Interviewer: The target is a glycosyltransferase from Eubacteriales, possibly just one domain of it: MREKINVLDVNIEYCSAKQALKAAVEYMDTPATSVIDLVTIEALMYARDDQGYREAIEQSDLVLPGQKDILEAAGITDSRSIRETASQTFLRLWLKYLHRNHCRVYLLVETDEEVDALTGCLTEEYRGIAIVGAAKVAPGTEADDMLVNAINGGEADCVIAILTPPVQEQFIARNRSQINTRVWLGAGKLMEFAYRQKSGKGKVMTFLDRMLFRREIEKTKKES

The starting binder is this nanobody, numbered sequentially along its chain: QVQLQESGGGLVQAGGSLRLSCAASGRTFGINIMGWFRQAPGKEREFVAAIRVLTGSTKYVDSVKGRFTISRDNSKNTVYLEMNSLKPEDTAVYYCGAKPPGPDGGVLPEKYDYWGQGTQVTVSS

Backbone model:
């Protein structure tokens, strides 16, 4: 049904934003927590050097390409797939679904500024979403029990995580069996389309990340 | 749509303690930050403390750190300011404010859309 591509030894679903939305909606009807992970270049580069992290990504029920560069690395160049990934069409559709269905959402962020900005965007543009709680997540495992209890106490339909590699995927891989939600969405900083104007410094780091990623892709092609 | 009611003010001797309460009513969903500000006669309203409703993260002005504690009770939509080791300089009308969602840190009074009527705190020497 859904095709898979392999980029830097990570298996990633290749599907339309509509197909991804359909899967996410079906996950909302199951009692077990389903995991959707949008992978970034940064995540794939981290996974090159950490097999445990790669395995944590691949434990997800749906692994989606978060950036067009990932599709291009797999030889996918059709304009629809590139456009949908570059514009975050799946995330936009998912937020709209949560809004229209008055879903309960718990937010996992890294900073106070992120909770303010994300909450502001959701309240203003997706008012049907009920934000039932939020927490700041730091690296390490010391807060796992507290975070799991806080998430479960919110009785959320969806958990939206905007965490950086490796924390996002490591957290859910360790705690999935204890978390009581329908959908866990690992969106990372891809959610910034909704609430942040990127700084010039952010653009420079993104450019460097893409250059390093392209070099690694070319290296693996020459070695095969 | 949000109504804020402060209580707990009064007259206290220096070194004493007071606990202020701010009960929020109305449509409180979407409130991002609740804060305490104070205004002494002839002065501008100044930031005292703030709490993020969703995460519980707190922020304080330097002059009250270690003496004041802001906390919340989400089941009652109420925020508290526990004031210990009170000084005459703490004498002011204390206002509770609520801020809609947005990317600021809660220290700027012009970013708050809802205010209570204030409660007087008087610290005698």
């Amino acid at each position: 049904m859904r095709e898979k591509i392999n980029v830097l030894d990570v298996n990633i679903e290749y599907c339309s934003a509509k197909q991804a939305l359909k899967a996410a909606v079906e996950y909302m009807d199951t009692p077990a927590t389903s995991v959707i992970d949008l992978v970034t270049i940064e995540a794939l580069m981290y996974a090159r050097d950490d097999q445990g992290y790669r395995e944590a990504i691949e434990q997800s029920d749906l692994v989606l390409p978060g950036q067009k560069d990932i599709l291009e690395a797999a030889g996918i160049t059709d304009s629809r797939s590139i456009r949908e990934t570059a514009s975050q069409t799946f995330l936009r559709l998912w937020l709209k679904y949560l809004h229209r269905n008055h879903c309960r959402v718990y937010l996992l962020v890294e900073t106070d500024e992120e909770v303010d900005a994300l909450t502001g965007c959701l309240t203003e543009e997706y008012r049907g979403i009920a934000i039932v709680g939020a927490a700041k997540v730091a690296p390490g495992t010391e807060a796992d029990d507290m975070l799991v209890n806080a998430i479960n106490g919110g009785e959320a339909d969806c958990v939206i995580a905007i965490l950086t590699p490796p924390v996002q995927e490591q957290f859910i891989a360790r705690n999935r069996s204890q978390i009581n939600t329908r959908v866990w969405l690992g969106a990372g900083k891809l959610m910034e389309f909704a609430y942040r104007q990127k700084s010039g410094k952010g653009k420079v780091m993104t450019f460097l990340d893409r250059m390093l990623f392209r070099r690694e892709i070319e290296k693996t092609k020459k070695e095969s | 749509q949000v109504q804020l009611q402060e209580s707990g003010g009064g007259l206290v001797q220096a070194g004493g303690s007071l606990r202020l309460s701010c009960a929020a009513s109305g449509r409180t969903f979407g409130i991002n930050i609740m804060g305490w500000f104070r205004q002494a006669p002839g002065k501008e309203r100044e930031f005292v403390a703030a709490i993020r409703v969703l995460t519980g993260s707190t922020k304080y002005v330097d002059s009250v750190k270690g003496r004041f504690t802001i906390s919340r009770d989400n089941s009652k939509n109420t925020v508290y300011l526990e004031m210990n080791s009170l000084k005459p300089e703490d004498t002011a009308v204390y206002y509770c404010g609520a801020k809609p969602p947005g990317p600021d840190g809660g220290v700027l009074p012009e970013k708050y859309d809802y205010w209570g009527q204030g409660t007087q705190v008087t610290v005698s020497s």

Where does it sit?

Designer: Against a helical stretch of the target from Asp112 to Thr123, and the neighbouring loop and strand from Ile131 to Lys136. All structures and binding outcomes here are model outputs, not measurements.

In the binder's CDR2, Arg52 forms salt bridges with the target's Asp112 and Asp116, Leu54 and Thr55 rest near its Ala134, and Ser57 hydrogen-bonds to its Asp112 and Lys136. Asn32 in CDR1 hydrogen-bonds to target Asp116, and Pro101 in CDR3 lies against target Thr119, Gly120 and Thr123. Each round is compared with the template, the best design so far.

Interviewer: The opening round is T55D. Better, worse or a tie?

Designer: Far worse, by prediction. The binder's Thr55 packs against the target's Val115 and Ala134, and with aspartate there the model finds no reliable pose. A negative charge beside nonpolar side chains and near the target's Asp112 is plausibly a burden in this setting.

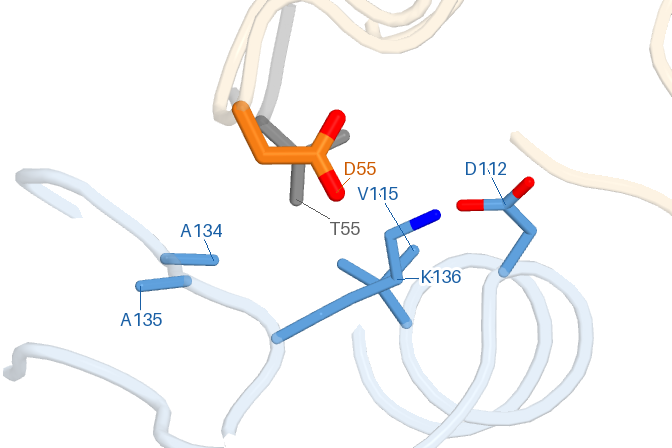
T55D laid onto the template's pose near target Asp112, Val115 and Ala134, with the old side chain gray, the new one orange and target residues blue. Throughout, dashed lines are the polar contacts of just the one model drawn; the text counts only contacts that most of the models share.

Interviewer: What would you expect L54K to do to binding?

Designer: Probably weaken it greatly. The binder's Leu54 covers a nonpolar patch formed by the target's Ile131, Gly133 and Ala134. The lysine variant has no dependable placement, perhaps because that patch offers a charge nothing in return for the water it must shed.

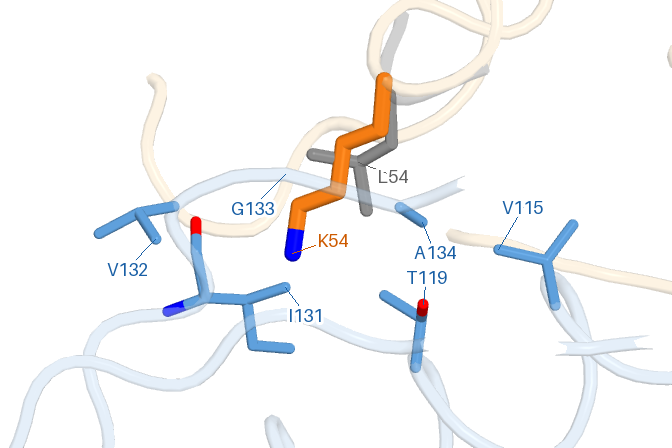
L54K laid onto the template's pose beside target Ile131, Gly133 and Ala134.

Interviewer: Is the I31V version a better binder than the template?

Designer: No, they're predicted to be on par. Neither isoleucine nor valine at this CDR1 position keeps a lasting contact with the target, so trimming a carbon seems to matter little. The template stays.

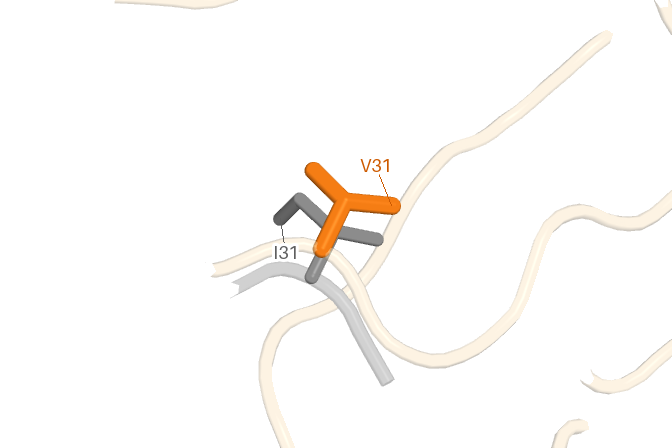
I31V, with no target residue close enough to draw.

Interviewer: How would you tag R52Q+L54G?

Designer: Much worse in the model. Glutamine lacks the charge that pairs the binder's Arg52 with target Asp112 and Asp116, and glycine leaves no side chain to cover the patch around target Ile131. No convincing pose remains, and either loss could be responsible.

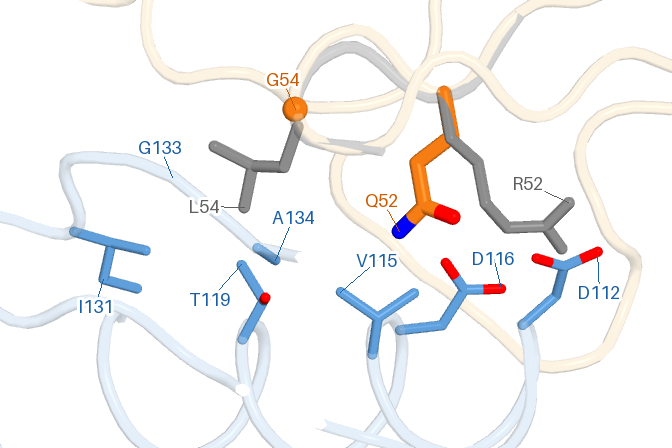
R52Q+L54G laid onto the template's pose near target Asp112, Asp116, Ile131 and Ala134.

Interviewer: What does R52N+G102N do to binding strength?

Designer: It is expected to weaken it sharply. The binder's Gly102, in CDR3, only grazes target Asp116, Ala117 and Gly120, and a side chain there might crowd the helix. Short, neutral asparagine also cannot reproduce Arg52's salt bridges. The variant has no trustworthy pose, and I can't divide the blame.

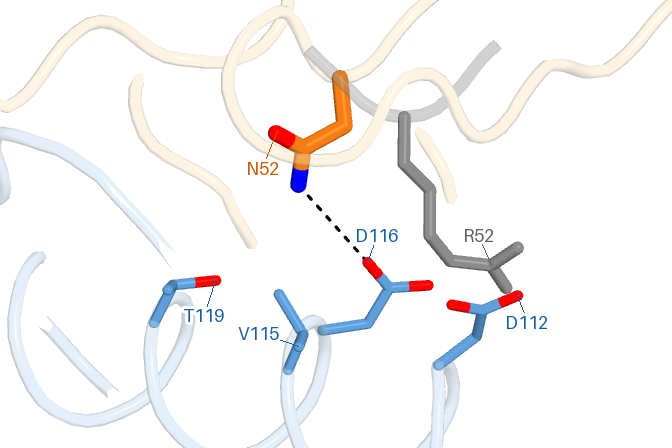
R52N near target Asp112, Val115 and Asp116.

Interviewer: Does I33K+P103W make a better binder?

Designer: No, a far poorer one, as modelled. The binder's Ile33 brushes target Asp116, and its Pro103 brushes Asp116 and Ala117. Lysine might seem suited to an acidic neighbour, but the model cannot place this variant reliably. Those light contacts explain little, though swapping rigid proline for bulky tryptophan could reshape CDR3.

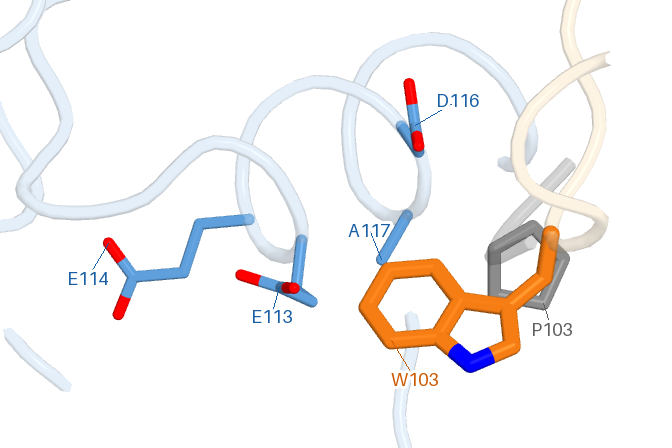
P103W near target Glu113, Glu114, Asp116 and Ala117.

Interviewer: Where does K59F fall: better, worse or level?

Designer: Better, by prediction, so it becomes the template. This CDR2 position trades a flexible, charged side chain for an aromatic ring, but neither touches the target steadily here. Elsewhere, the binder's Pro101 loses its packing against target Gly120. The contacts don't explain the gain.

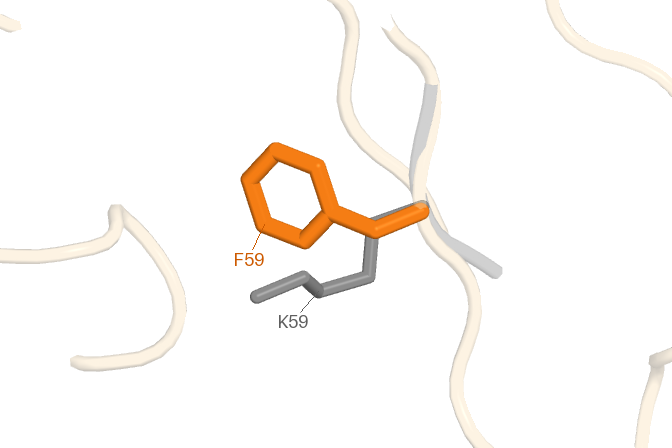
K59F, with no target residue near enough to be shown.

Interviewer: What effect would you expect from N32Y+T55D?

Designer: Probably much weaker binding. The changes replace the binder's Asn32, which hydrogen-bonds to target Asp116, and its Thr55, which rests on target Val115 and Ala134. No clear pose emerges. Since T55D alone does the same to the starting design, this says little about tyrosine.

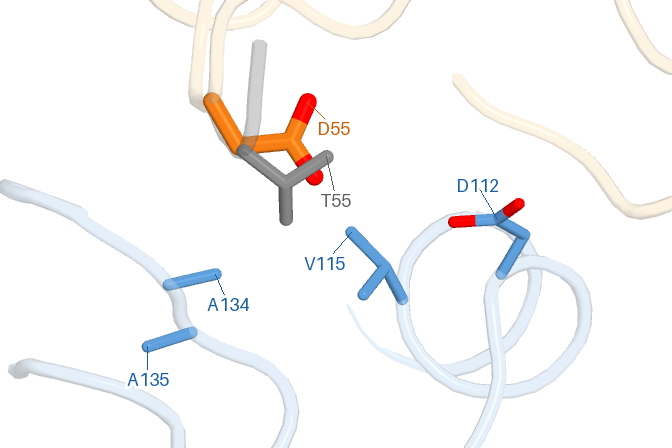
T55D beside target Asp112, Val115 and Ala134.

Interviewer: Is T55D by itself an improvement on the Phe59 template?

Designer: No, it's predicted to bind far more poorly. Threonine's packing against target Val115 and Ala134 again gives way to an uncertain pose, so the binder's Phe59 is not enough to accommodate the aspartate.

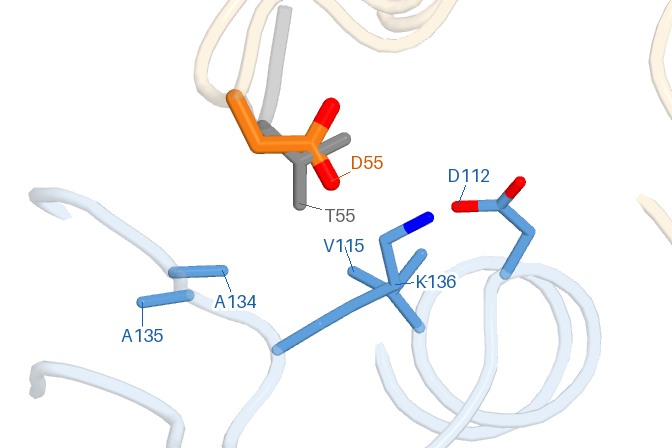
T55D laid onto the template's pose near target Asp112, Val115, Ala134 and Lys136.

Interviewer: What tag goes on N32K+L54P+P101A+G105Y?

Designer: Far worse, as computed, with no credible pose. This alters the binder's hydrogen bond from Asn32 to target Asp116, its Leu54 cover over the Ile131 patch, and its Pro101 packing on target Thr119 and Thr123. It also adds bulk at binder Gly105, which skims target Asp116. With all three CDRs changed, no single cause stands out.

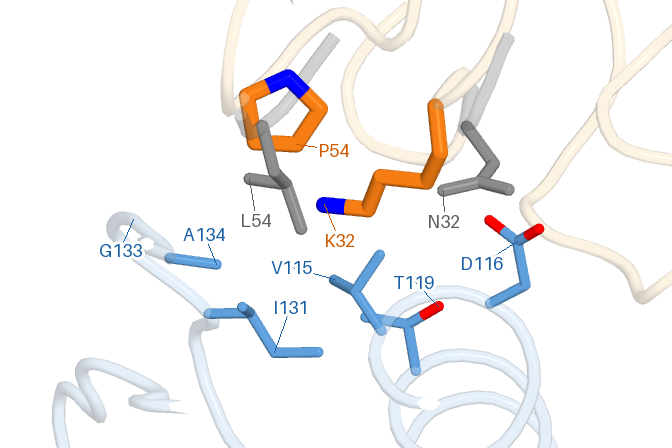
N32K and L54P laid onto the template's pose near target Asp116, Thr119, Ile131 and Ala134.

Interviewer: How should N32Y+V107K affect binding?

Designer: The model expects it to strengthen, and both changes enter the template. The binder's Asn32 hydrogen bond to target Asp116 disappears, and Tyr32 makes no steady contact in its place. Position 107 in CDR3 has none as valine or lysine. Extra positive charge might suit this acidic surface from a distance, but the contacts don't account for the result, and neither change is tested alone.

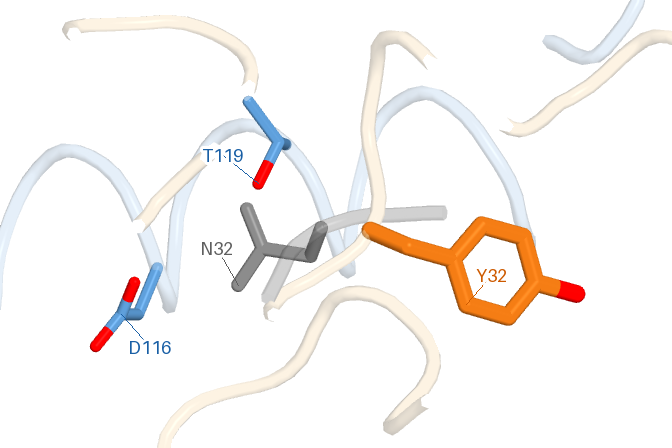
N32Y near target Asp116 and Thr119.

Interviewer: With those in place, does T55D give a better binder?

Designer: No, a much poorer one in the prediction. The binder's Thr55 still sits against target Val115 and Ala134, and the aspartate variant again lacks a dependable pose. These surroundings still appear to favor the neutral side chain.

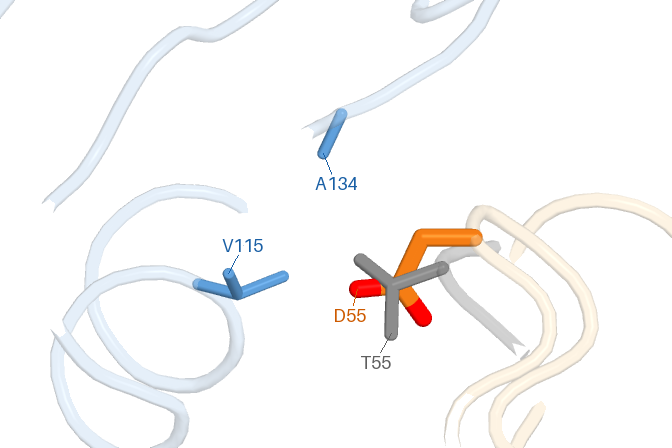
T55D beside target Val115 and Ala134.

Interviewer: Better, worse or a tie for S57T+P101L+G102N+P103M?

Designer: Predicted to be far worse. In the template, the binder's Ser57 hydrogen-bonds to target Asp112. Its Pro101 rests on target Thr119, Gly102 makes a backbone-to-backbone hydrogen bond with target Asp116, and Pro103 lightly touches Asp116 and Ala117. The variant cannot be placed with confidence. Replacing Pro-Gly-Pro may undo a turn that fits the helix, though S57T could contribute.

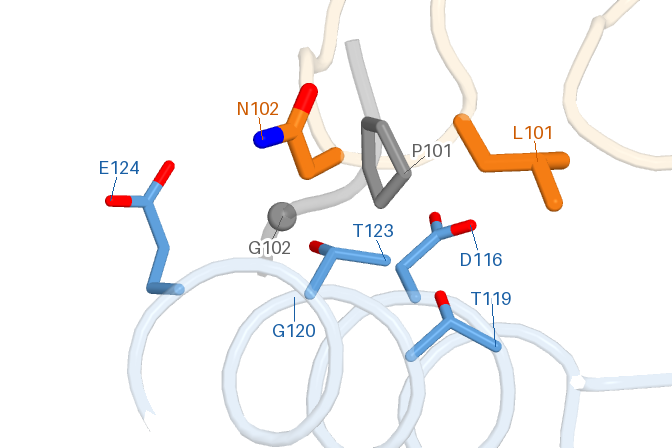
P101L and G102N near target Asp116, Thr119, Gly120 and Thr123.

Interviewer: What would T55D+L108I do to binding?

Designer: Probably weaken it severely. The binder's Leu108, in CDR3, has no regular contact with the target, and isoleucine there does not make up for replacing Thr55 against target Val115 and Ala134. The pose is again unresolved.

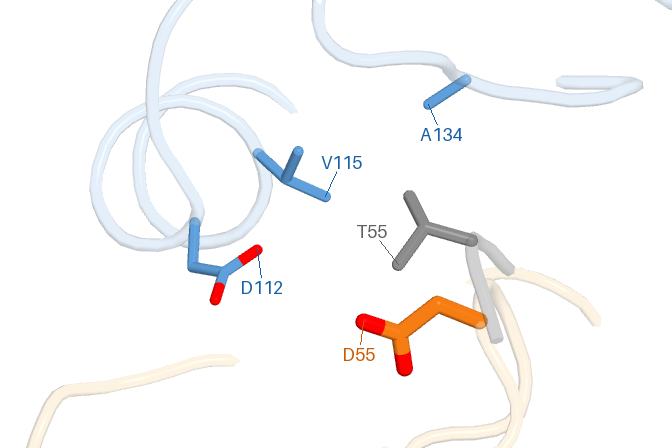
T55D near target Asp112, Val115 and Ala134.

Interviewer: Is F29S+V53W+T55D+L108I a better binder than the template?

Designer: Yes, it's predicted to be better, and all four changes carry forward. The binder's Tyr32 now hydrogen-bonds to target Asp116 and packs against Asp116 and Thr119. Binder Asp55 gives up threonine's packing and sits near the like charge of target Asp112. Also lost are the binder's Arg52 packing on Asp112, its Ser57 hydrogen bond to that residue, and its Gly102 backbone bond to Asp116.

Binder positions 29, 53 and 108 make no steady target contact before or after. Yet only F29S in CDR1 and V53W in CDR2 separate this from the previous variant, so one or both make the difference, perhaps by shifting the loops. That shows Asp55 can be tolerated, without showing that it helps.

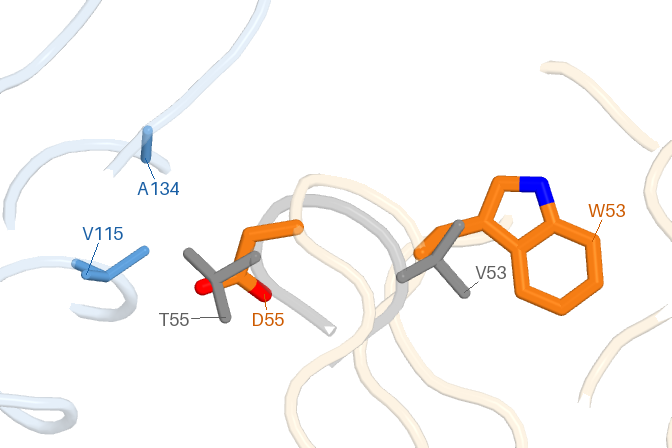
T55D and V53W near target Val115 and Ala134.

Interviewer: How would you tag R52Y+D55E?

Designer: Far worse, in the model, with no reliable pose. The binder's Arg52 forms salt bridges with target Asp112 and Asp116 and leans on Val115, although it is also near the positive Lys136. Tyrosine removes its charge, while glutamate keeps an acid at binder position 55, near target Asp112. Repulsion may then go uncompensated, but the changes aren't separated.

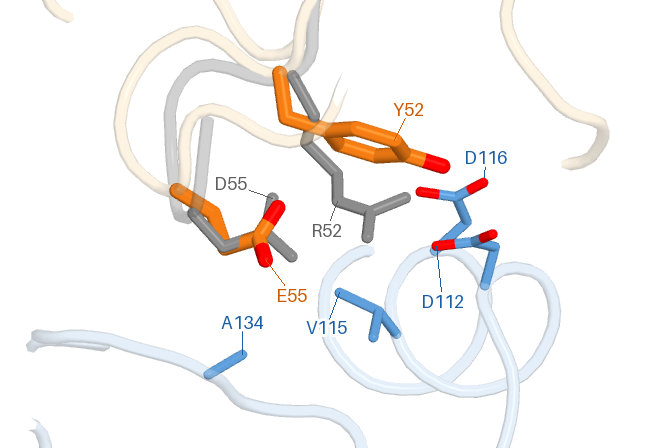
R52Y+D55E laid onto the template's pose near target Asp112, Val115, Asp116 and Ala134.

Interviewer: Which design is best overall?

Designer: The one carrying F29S+N32Y+V53W+T55D+K59F+V107K+L108I, predicted to bind far better than the start, with a confidently modelled interface: QVQLQESGGGLVQAGGSLRLSCAASGRTSGIYIMGWFRQAPGKEREFVAAIRWLDGSTFYVDSVKGRFTISRDNSKNTVYLEMNSLKPEDTAVYYCGAKPPGPDGGKIPEKYDYWGQGTQVTVSS

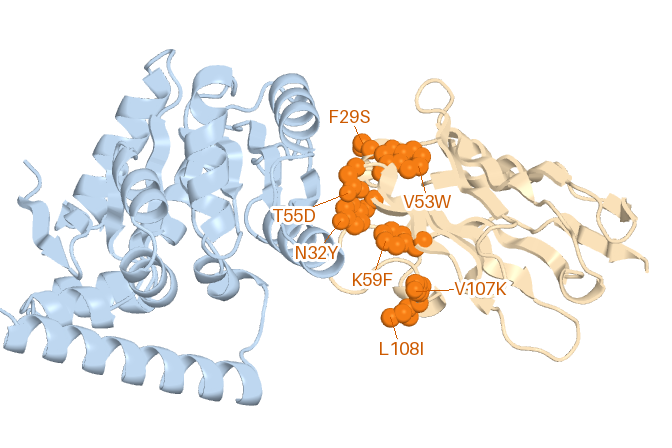
The whole final complex, with the target pale blue, the binder pale orange and side chains that differ from the start as orange spheres.

Interviewer: So what does this target want from a binder?

Designer: The predictions favor a long, positive side chain at binder position 52, reaching the target's Asp112 and Asp116. Every variant lacking that arginine fares badly, though each carries another change too. They favor nonpolar leucine at 54, over target Ile131, Gly133 and Ala134, where lysine alone is enough to lose the pose.

They also favor keeping CDR3's Pro-Gly-Pro, with Pro101 on target Thr119 and Thr123 and Pro103 on Ala117, although that evidence comes from combined changes. Aromatic rings suit binder positions 32 and 59: in the final model, Tyr32 engages target Asp116 and Thr119, and Phe59 packs against target Asp112.

What they discourage is removing the charge at 52, putting one at 54, or rebuilding that CDR3 turn. An acid at 55 is risky, and fares well only alongside Ser29 and Trp53, so even binder residues that don't touch the target can affect what the interface accepts.